# Designing a minibinder for V-type ATP synthase subunit H

The target is V-type ATP synthase subunit H from an unclassified Candidatus Bathyarchaeota archaeon: MSKEIEELMKIVEQEKVAETTIEQARRNAEETIKTAKEKANKTIMEAKSVDSKKSQHEINKESEEKKRRLQEEHKRKLDSLNKCVETNLEQAVKKIIENVMKVTI

The starting binder is an 89-residue helical design: SKEIIKLKIQIKQLQKAIDFSEDKLDEKQEAYDDVEEMLEDDPDSEELKLMVELNKIIMKNLKKAIKKFKKLKKKIKKELKKAIKKESS

Co-folded model of the target and the binder:
């Protein structure tokens, strides 16, 4: 009947919105992870090109300082990514709940 | 009854949101497990440590979303039971 068809179309549309919203949040998180991985690999490759004429003590000291800076940078990025993921997922959940509560017959 | 039909639709929509979110959580759990295995082979890798933490963040937020959907579904199921009893009385 026409009313049952309208209910089915609402369900399909609400499911599509929910799937798109969650998929967008997941895709954003995956892109962030990919970018972090690419940057970390680049940093590792740059560290391997250290001038061999430096003394072993200076090389060890520079390596530890660079590792410390990388760890601090990774921590700052992790904190930023955590906020972004939390915000995007909270908004997606809120939108899905709002759409569920708007159901009319 | 229109109220009963509305409540059933809401429960079905929440269940589909739960199922979708649980599927994504399973995908991320598998990715997390894979990175953990790589980290066992290379425990000093800062890249792998970062990937573990990022996967944990996503999994934590998916679990929160699933919990919120399940809590709302449980509330609406109670309303559905009340509406059914009211009509049978």
């Amino acid at each position: 009947m026409s009313k049952e068809i309208e209910e089915l179309m609402k369900i399909v549309e609400q499911e599509k919105v929910a799937e798109t919203t969650i998929e967008q949040a997941r895709r954003n998180a995956e892109e962030t992870i990919k970018t972090a991985k690419e940057k970390a690999n680049k940093t590792i490759m740059e560290a391997k090109s250290v001038d061999s004429k430096k003394s072993q003590h200076e090389i060890n000291k520079e390596s530890e300082e660079k590792k410390r800076r990388l760890q601090e940078e990774h921590k700052r990025k992790l904190d930023s990514l955590n906020k972004c993921v939390e915000t995007n997922l909270e908004q997606a959940v809120k939108k899905i709940i709002e759409n569920v509560m708007k159901v009319t017959i | 009854s229109k109220e009963i039909i509305k409540l059933k639709i809401q429960i079905k929509q929440l269940q589909k949101a739960i199922d979708f979110s649980e599927d994504k959580l399973d995908e991320k759990q598998e990715a997390y497990d894979d990175v953990e295995e790589m980290l066992e082979d290379d425990p000093d890798s800062e890249e792998l440590k970062l990937m573990v933490e990022l996967n944990k963040i996503i999994m934590k937020n998916l679990k929160k979303a699933i919990k919120k959907f399940k809590k709302l579904k449980k509330k609406i199921k109670k309303e559905l039971k009340k509406a059914i009893k009211k009509e049978s009385s």

The site centers on the target's largely hydrophobic C-terminal stretch, from L78 to the tail at I105, with further contacts between target K3 and K37. All structures here are computed, and every statement about binding rests on a prediction rather than a measurement.

## The target's tail and the helix leading into it

Binder K2 rests on target I105, near the like-charged K3, and binder L14 packs against target V100. Do K2W and L14Q make a weaker binder?

Yes, far weaker by prediction, so the starting design remains the running best. No reliable pose emerges. Putting polar glutamine against V100 may be the cost, but the bulky tryptophan could also be responsible.

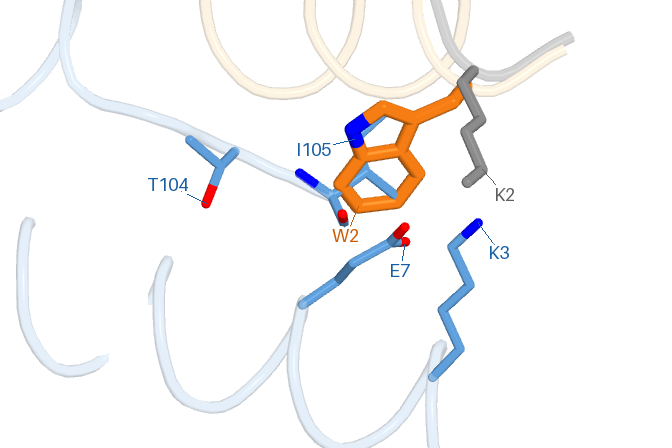
K2W, laid onto the earlier pose near target K3, E7 and I105, with the old side chain gray, the new one orange and target residues blue. In every panel, a dashed line is a polar contact in that particular model; the discussion ignores those that don't recur across predictions.

Binder Q13 only grazes target Q14, N99, V100 and V103, while binder F69 lies against target V93, I96 and I97. Should Q13M with F69L bind worse than the running best?

No, it is expected to bind about the same, and neither edit is kept. Methionine packs against target I11, V100 and V103, but the smaller leucine hardly reaches its three partners. A gain and a loss may be cancelling.

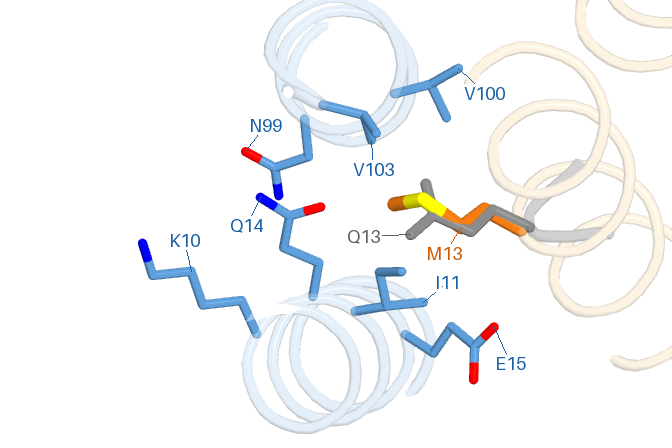
Q13M beside target I11, V100 and V103.

## Contacts along both binder helices

Binder E47 leans on target K37, and binder N55 has no steady partner. Is binding up, down or flat after E47D and N55I?

Down, the prediction says, so the pair is dropped. The shorter aspartate still reaches K37, and isoleucine finds no partner either. The contacts do not explain the decline.

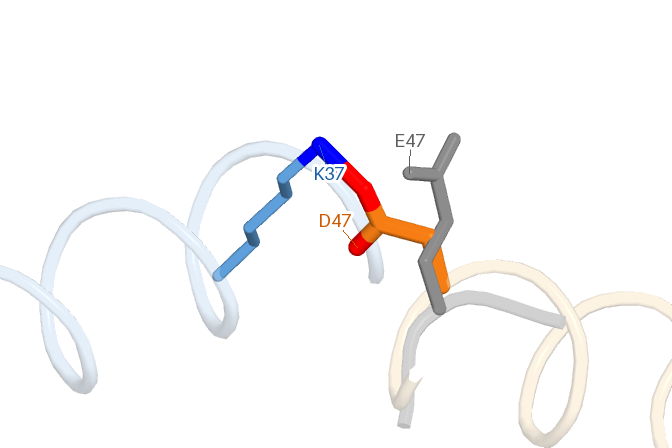
E47D near target K37, with the old binder laid onto the new pose.

Binder K2 touches target I105, and binder K16 forms a salt bridge with target E15. Are K2R and K16R predicted to strengthen or weaken binding?

Neither; predicted binding stays about level, and the lysines remain. R2 adds a hydrogen bond to the backbone of I105, and R16 keeps the salt bridge. Both edits preserve a long, positive side chain, which may be why little changes.

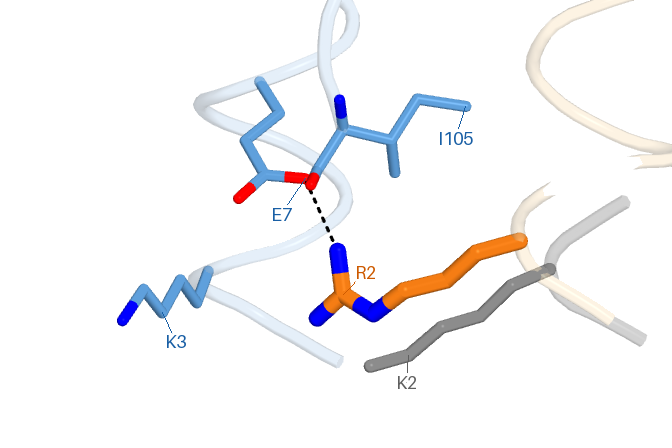
K2R near target K3, E7 and I105.

Binder S21 makes no lasting contact, and binder N61 sits against target V85, E86 and L89. What happens with S21F and N61H?

Predicted binding improves, and this becomes the running best. The pose shifts, with F21 covering target L89, V93 and I96. H61 hydrogen-bonds to target N82 while still touching V85 and E86. Burying a hydrophobic patch and adding a polar bond could both help, and this round cannot separate them.

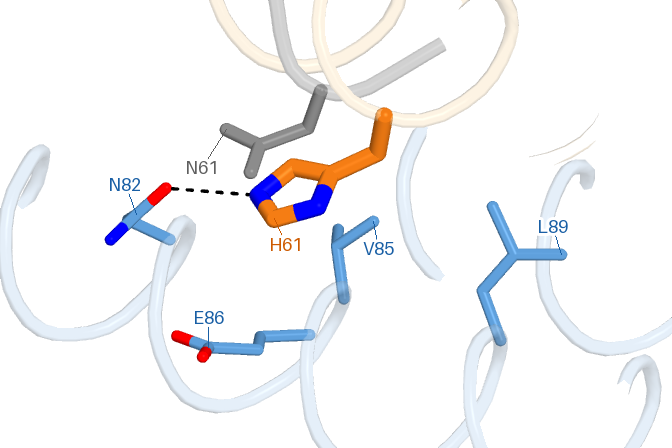
N61H among target N82, V85, E86 and L89.

## The hydrophobic face and its neighbors

Binder K68 just brushes target E90 and V93. Might K68R weaken binding?

Not weaker, just equivalent in the model, so lysine stays. Arginine packs against target V93 and I97, but that extra contact apparently adds little.

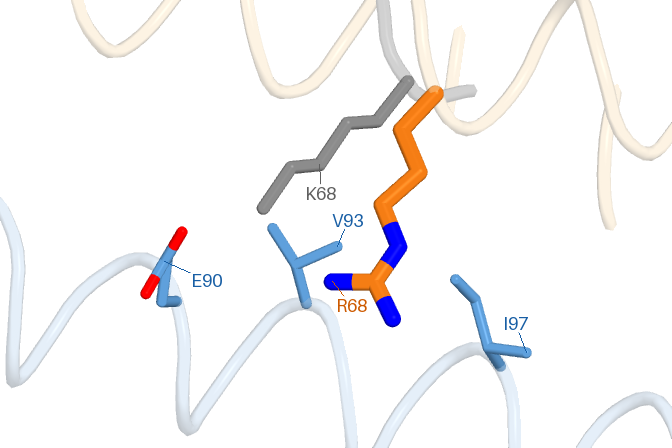
K68R near target E90, V93 and I97.

Binder K6 packs against target I105, and binder F69 against target V93, I96 and I97. Should K6E with F69D bind worse than the running best?

Yes, it is predicted to bind far worse and is discarded. The model finds no convincing pose. Burying aspartate against three hydrophobic side chains is probably costly, though the charge reversal at position 6 may contribute.

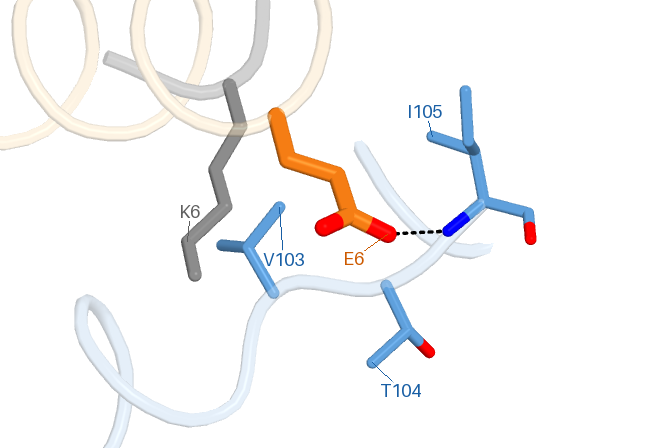
K6E near target V103, T104 and I105.

Binder E47 touches target I33 and K37, binder F69 covers target V93, I96 and I97, and binder L72 meets target I97 and M101. Up, down or flat after E47Y, F69W and L72Y?

Down, as computed, and the running best is unchanged. Y47 has no steady contact, W69 lies on target A92, V93 and I96, and Y72 keeps the leucine's partners. The pose shifts, and binder F21 loses target I96. The larger rings may crowd this face, or the lost contacts at position 47 may matter.

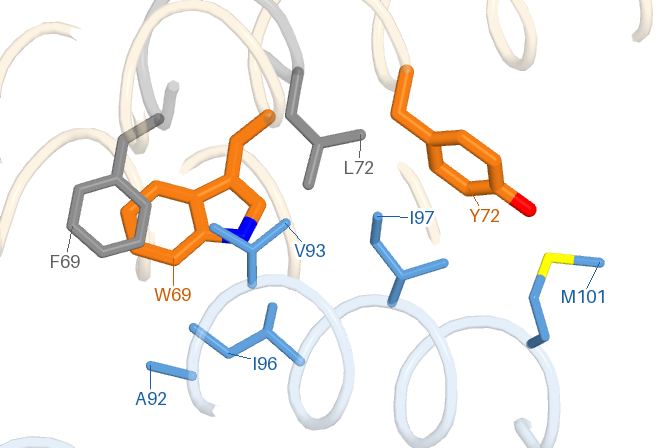
F69W and L72Y against target A92, V93, I96, I97 and M101.

Binder Q10 hydrogen-bonds to the backbone of target V100 and packs against V100 and V103. Binder K24 forms a salt bridge with target E19, and binder L62 skims target I22 and L89. Do Q10S, K24R and L62A strengthen or weaken binding?

They are predicted to weaken it greatly and are not kept. The variant has no dependable pose. Serine is probably too short to replace glutamine's backbone bond, although the other edits could share the blame.

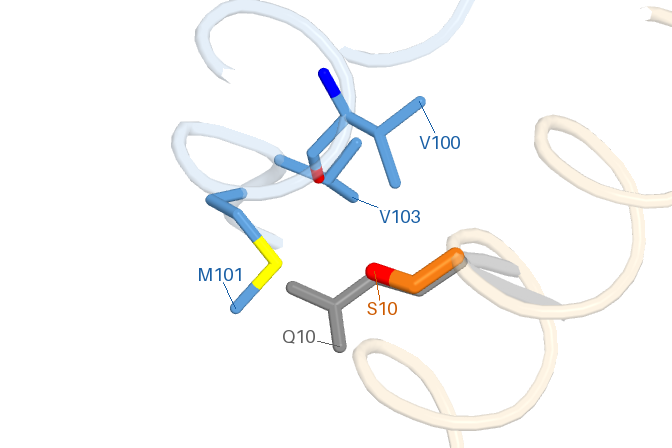
Q10S, laid onto the earlier pose near target V100, M101 and V103.

Binder F21 covers target L89, V93 and I96. Binder E46 lightly touches target K67, L70, Q71 and H74, and binder A65 grazes target V93. What happens with F21L, E46Y and A65Q?

Modelled binding gets much weaker, and all three are dropped. No pose can be trusted here. Losing the ring at position 21 or crowding V93 with glutamine are plausible causes, and tyrosine cannot be ruled out.

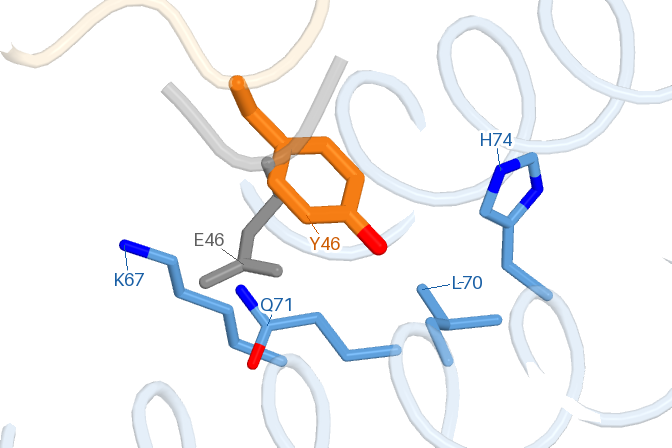
E46Y near target K67, L70, Q71 and H74.

## Around target H74 and L78, and back toward the tail

Binder L50 packs against target H74 and L78. Does L50F make a weaker binder?

Not weaker; stronger, in fact, by prediction, and it becomes the running best. Phenylalanine keeps both partners and adds target A29, T32 and I33, while binder E46 gains target Q71. As the only edit, it earns the credit, probably because the ring fills space that leucine leaves open.

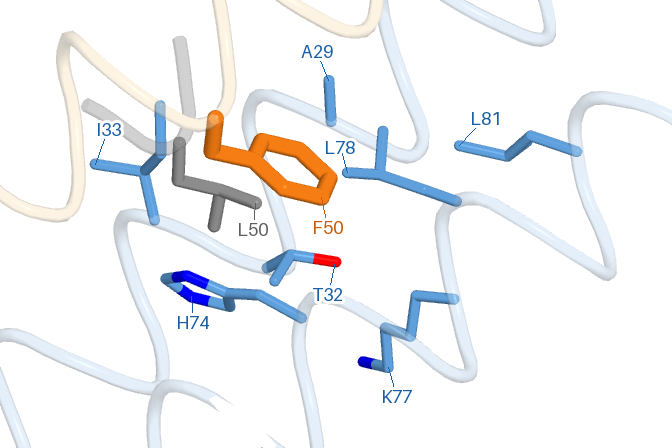
L50F among target A29, T32, I33, H74 and L78.

Binder F21 now touches target A18 and I96. Binder E46 packs against target L70 and hydrogen-bonds to Q71, and binder F69 covers target V93, I96 and I97. Should F21Y, E46P and F69L bind worse than the running best?

No, the predicted result is about the same, and none is carried forward. Y21 meets target L89 and I96, P46 keeps only L70, and L69 only V93. New packing by binder A17 on target I96 and binder K68 on target V93 may offset the losses.

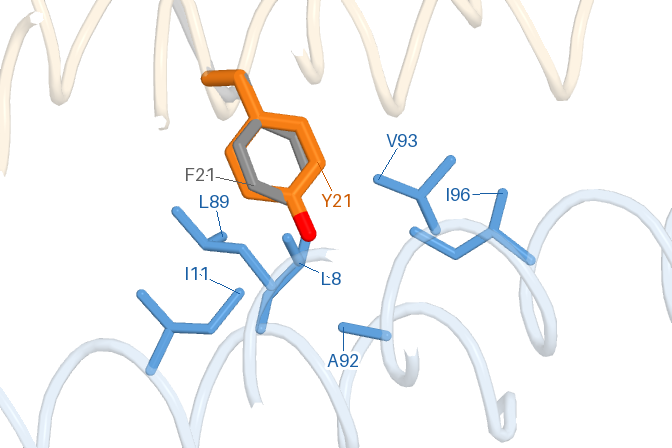
F21Y near target L89, V93 and I96, with the old binder laid onto the new pose.

Binder Q13 rests on target I11, and binder S45 sits in a loop with no steady contact. Up, down or flat after Q13M and S45D?

Flat, according to the prediction, so the running best stands. M13 packs against target N99, V100 and V103, D45 finds no partner, and binder E46 gains a salt bridge to target K67. Methionine may simply trade one contact surface for another.

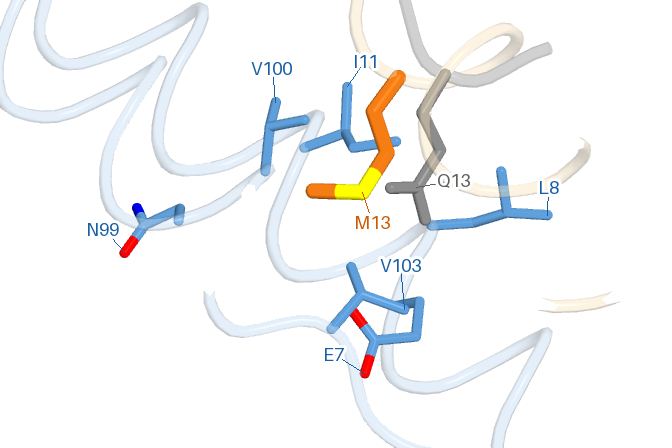
Q13M near target I11, N99, V100 and V103.

Binder Q13 touches target I11, binder L54 touches target A29, and binder F69 covers target V93, I96 and I97. Do Q13M, L54A and F69L strengthen or weaken binding?

They are predicted to strengthen it, and all three join the running best. M13 packs against target N99, V100 and V103, while A54 and L69 make only faint contact. Binder A17, L62 and K68 gain target I96, L89 and V93, respectively. Smaller side chains may let the helices settle closer. Q13M with F69L was neutral earlier, which hints at L54A, but that comparison used a different running best.

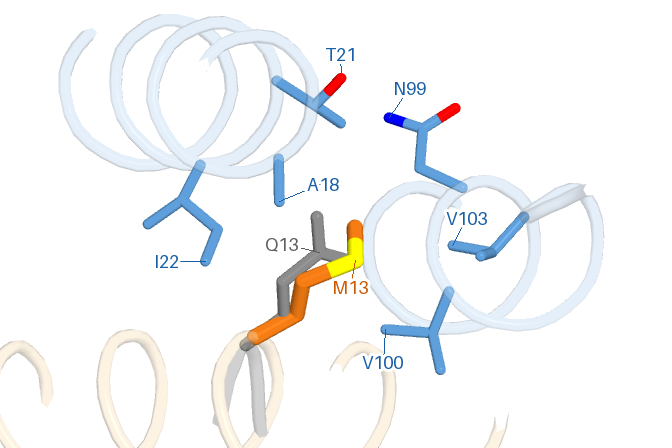
Q13M near target N99, V100 and V103, with the old binder laid onto the new pose.

## The edges of the interface

Binder E47 now skims target L70 and H74, binder E53 lies against target L78, and binder L72 against target I97. What happens with E47D, E53M and L72M?

Nothing really; computed binding is roughly unchanged, and the edits are left out. The pose shifts, but each new residue keeps the old one's partners, suggesting some tolerance at these positions.

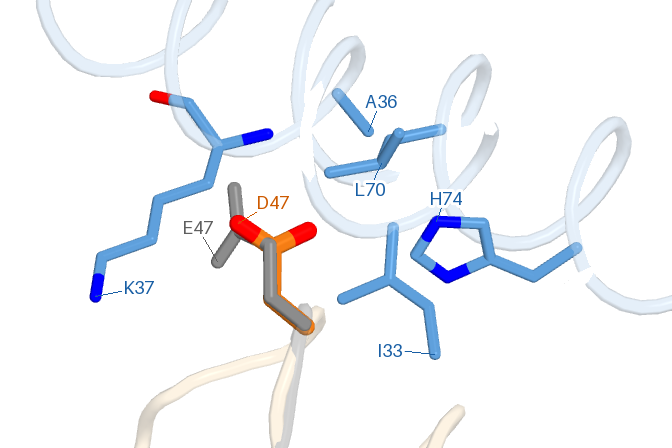
E47D near target L70 and H74, with the old binder laid onto the new pose.

Neither binder E22 nor binder K28 has a steady partner on the target. Might E22Q and K28H weaken binding?

Not weaker, just equivalent by prediction, so neither is kept. The new residues make no lasting contact either, which likely explains the result.

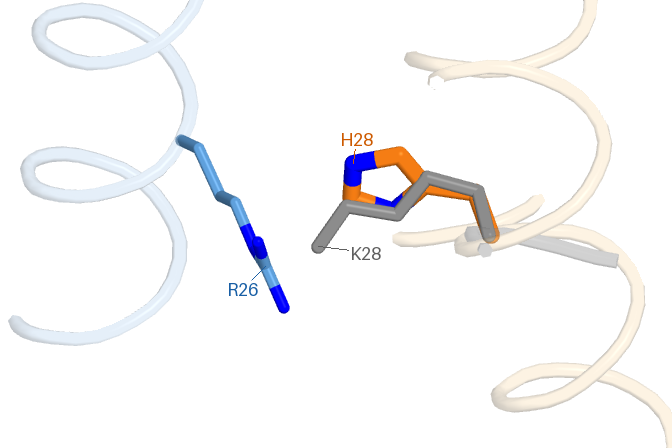
K28H near target R26, with the old binder laid onto the new pose.

## What this target wants from a binder

The best design overall carries Q13M, S21F, L50F, L54A, N61H and F69L. It is predicted to bind far better than the start, with a confidently modelled interface: SKEIIKLKIQIKMLQKAIDFFEDKLDEKQEAYDDVEEMLEDDPDSEELKFMVEANKIIMKHLKKAIKKLKKLKKKIKKELKKAIKKESS

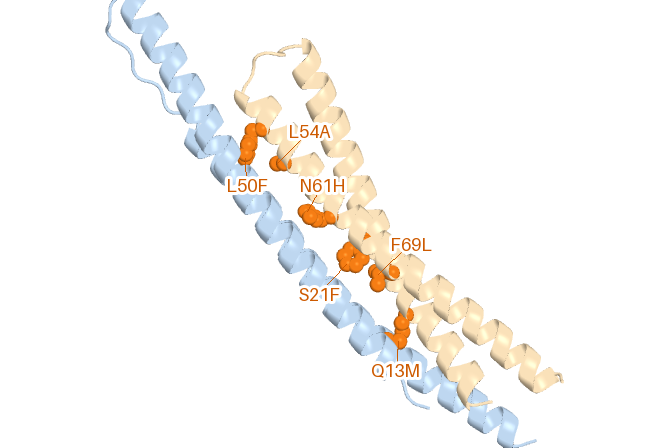
The final complex, with the target pale blue, the binder pale orange and side chains that differ from the start as orange spheres.

The predictions favor hydrophobic cover along the target's C-terminal helix and tail. Phenylalanine at binder position 50, against target H74, K77 and L78, has the clearest support. An aromatic ring at 21 suits target L89 and I96. Binder I57, L62, A17 and L72 extend the packing from target L78 to I97, while binder I5, I9, M13 and L14 cover target V100, V103 and I105.

The favored design also has hydrogen bonds from binder Q10 to the target V100 backbone and from binder H61 to target N82. Its bond from binder E46 to target Q71 appears dispensable. Bigger is not always favored, since alanine at 54 and leucine at 69 belong to an improving combination.

The predictions argue against polar or charged residues at binder positions 14 and 69, a short side chain at 10, and larger rings at 69 and 72 together, though each warning comes from combined edits. Lysine-to-arginine edits at 2, 16 and 68, and edits away from the target at 22 and 28, bring no predicted gain.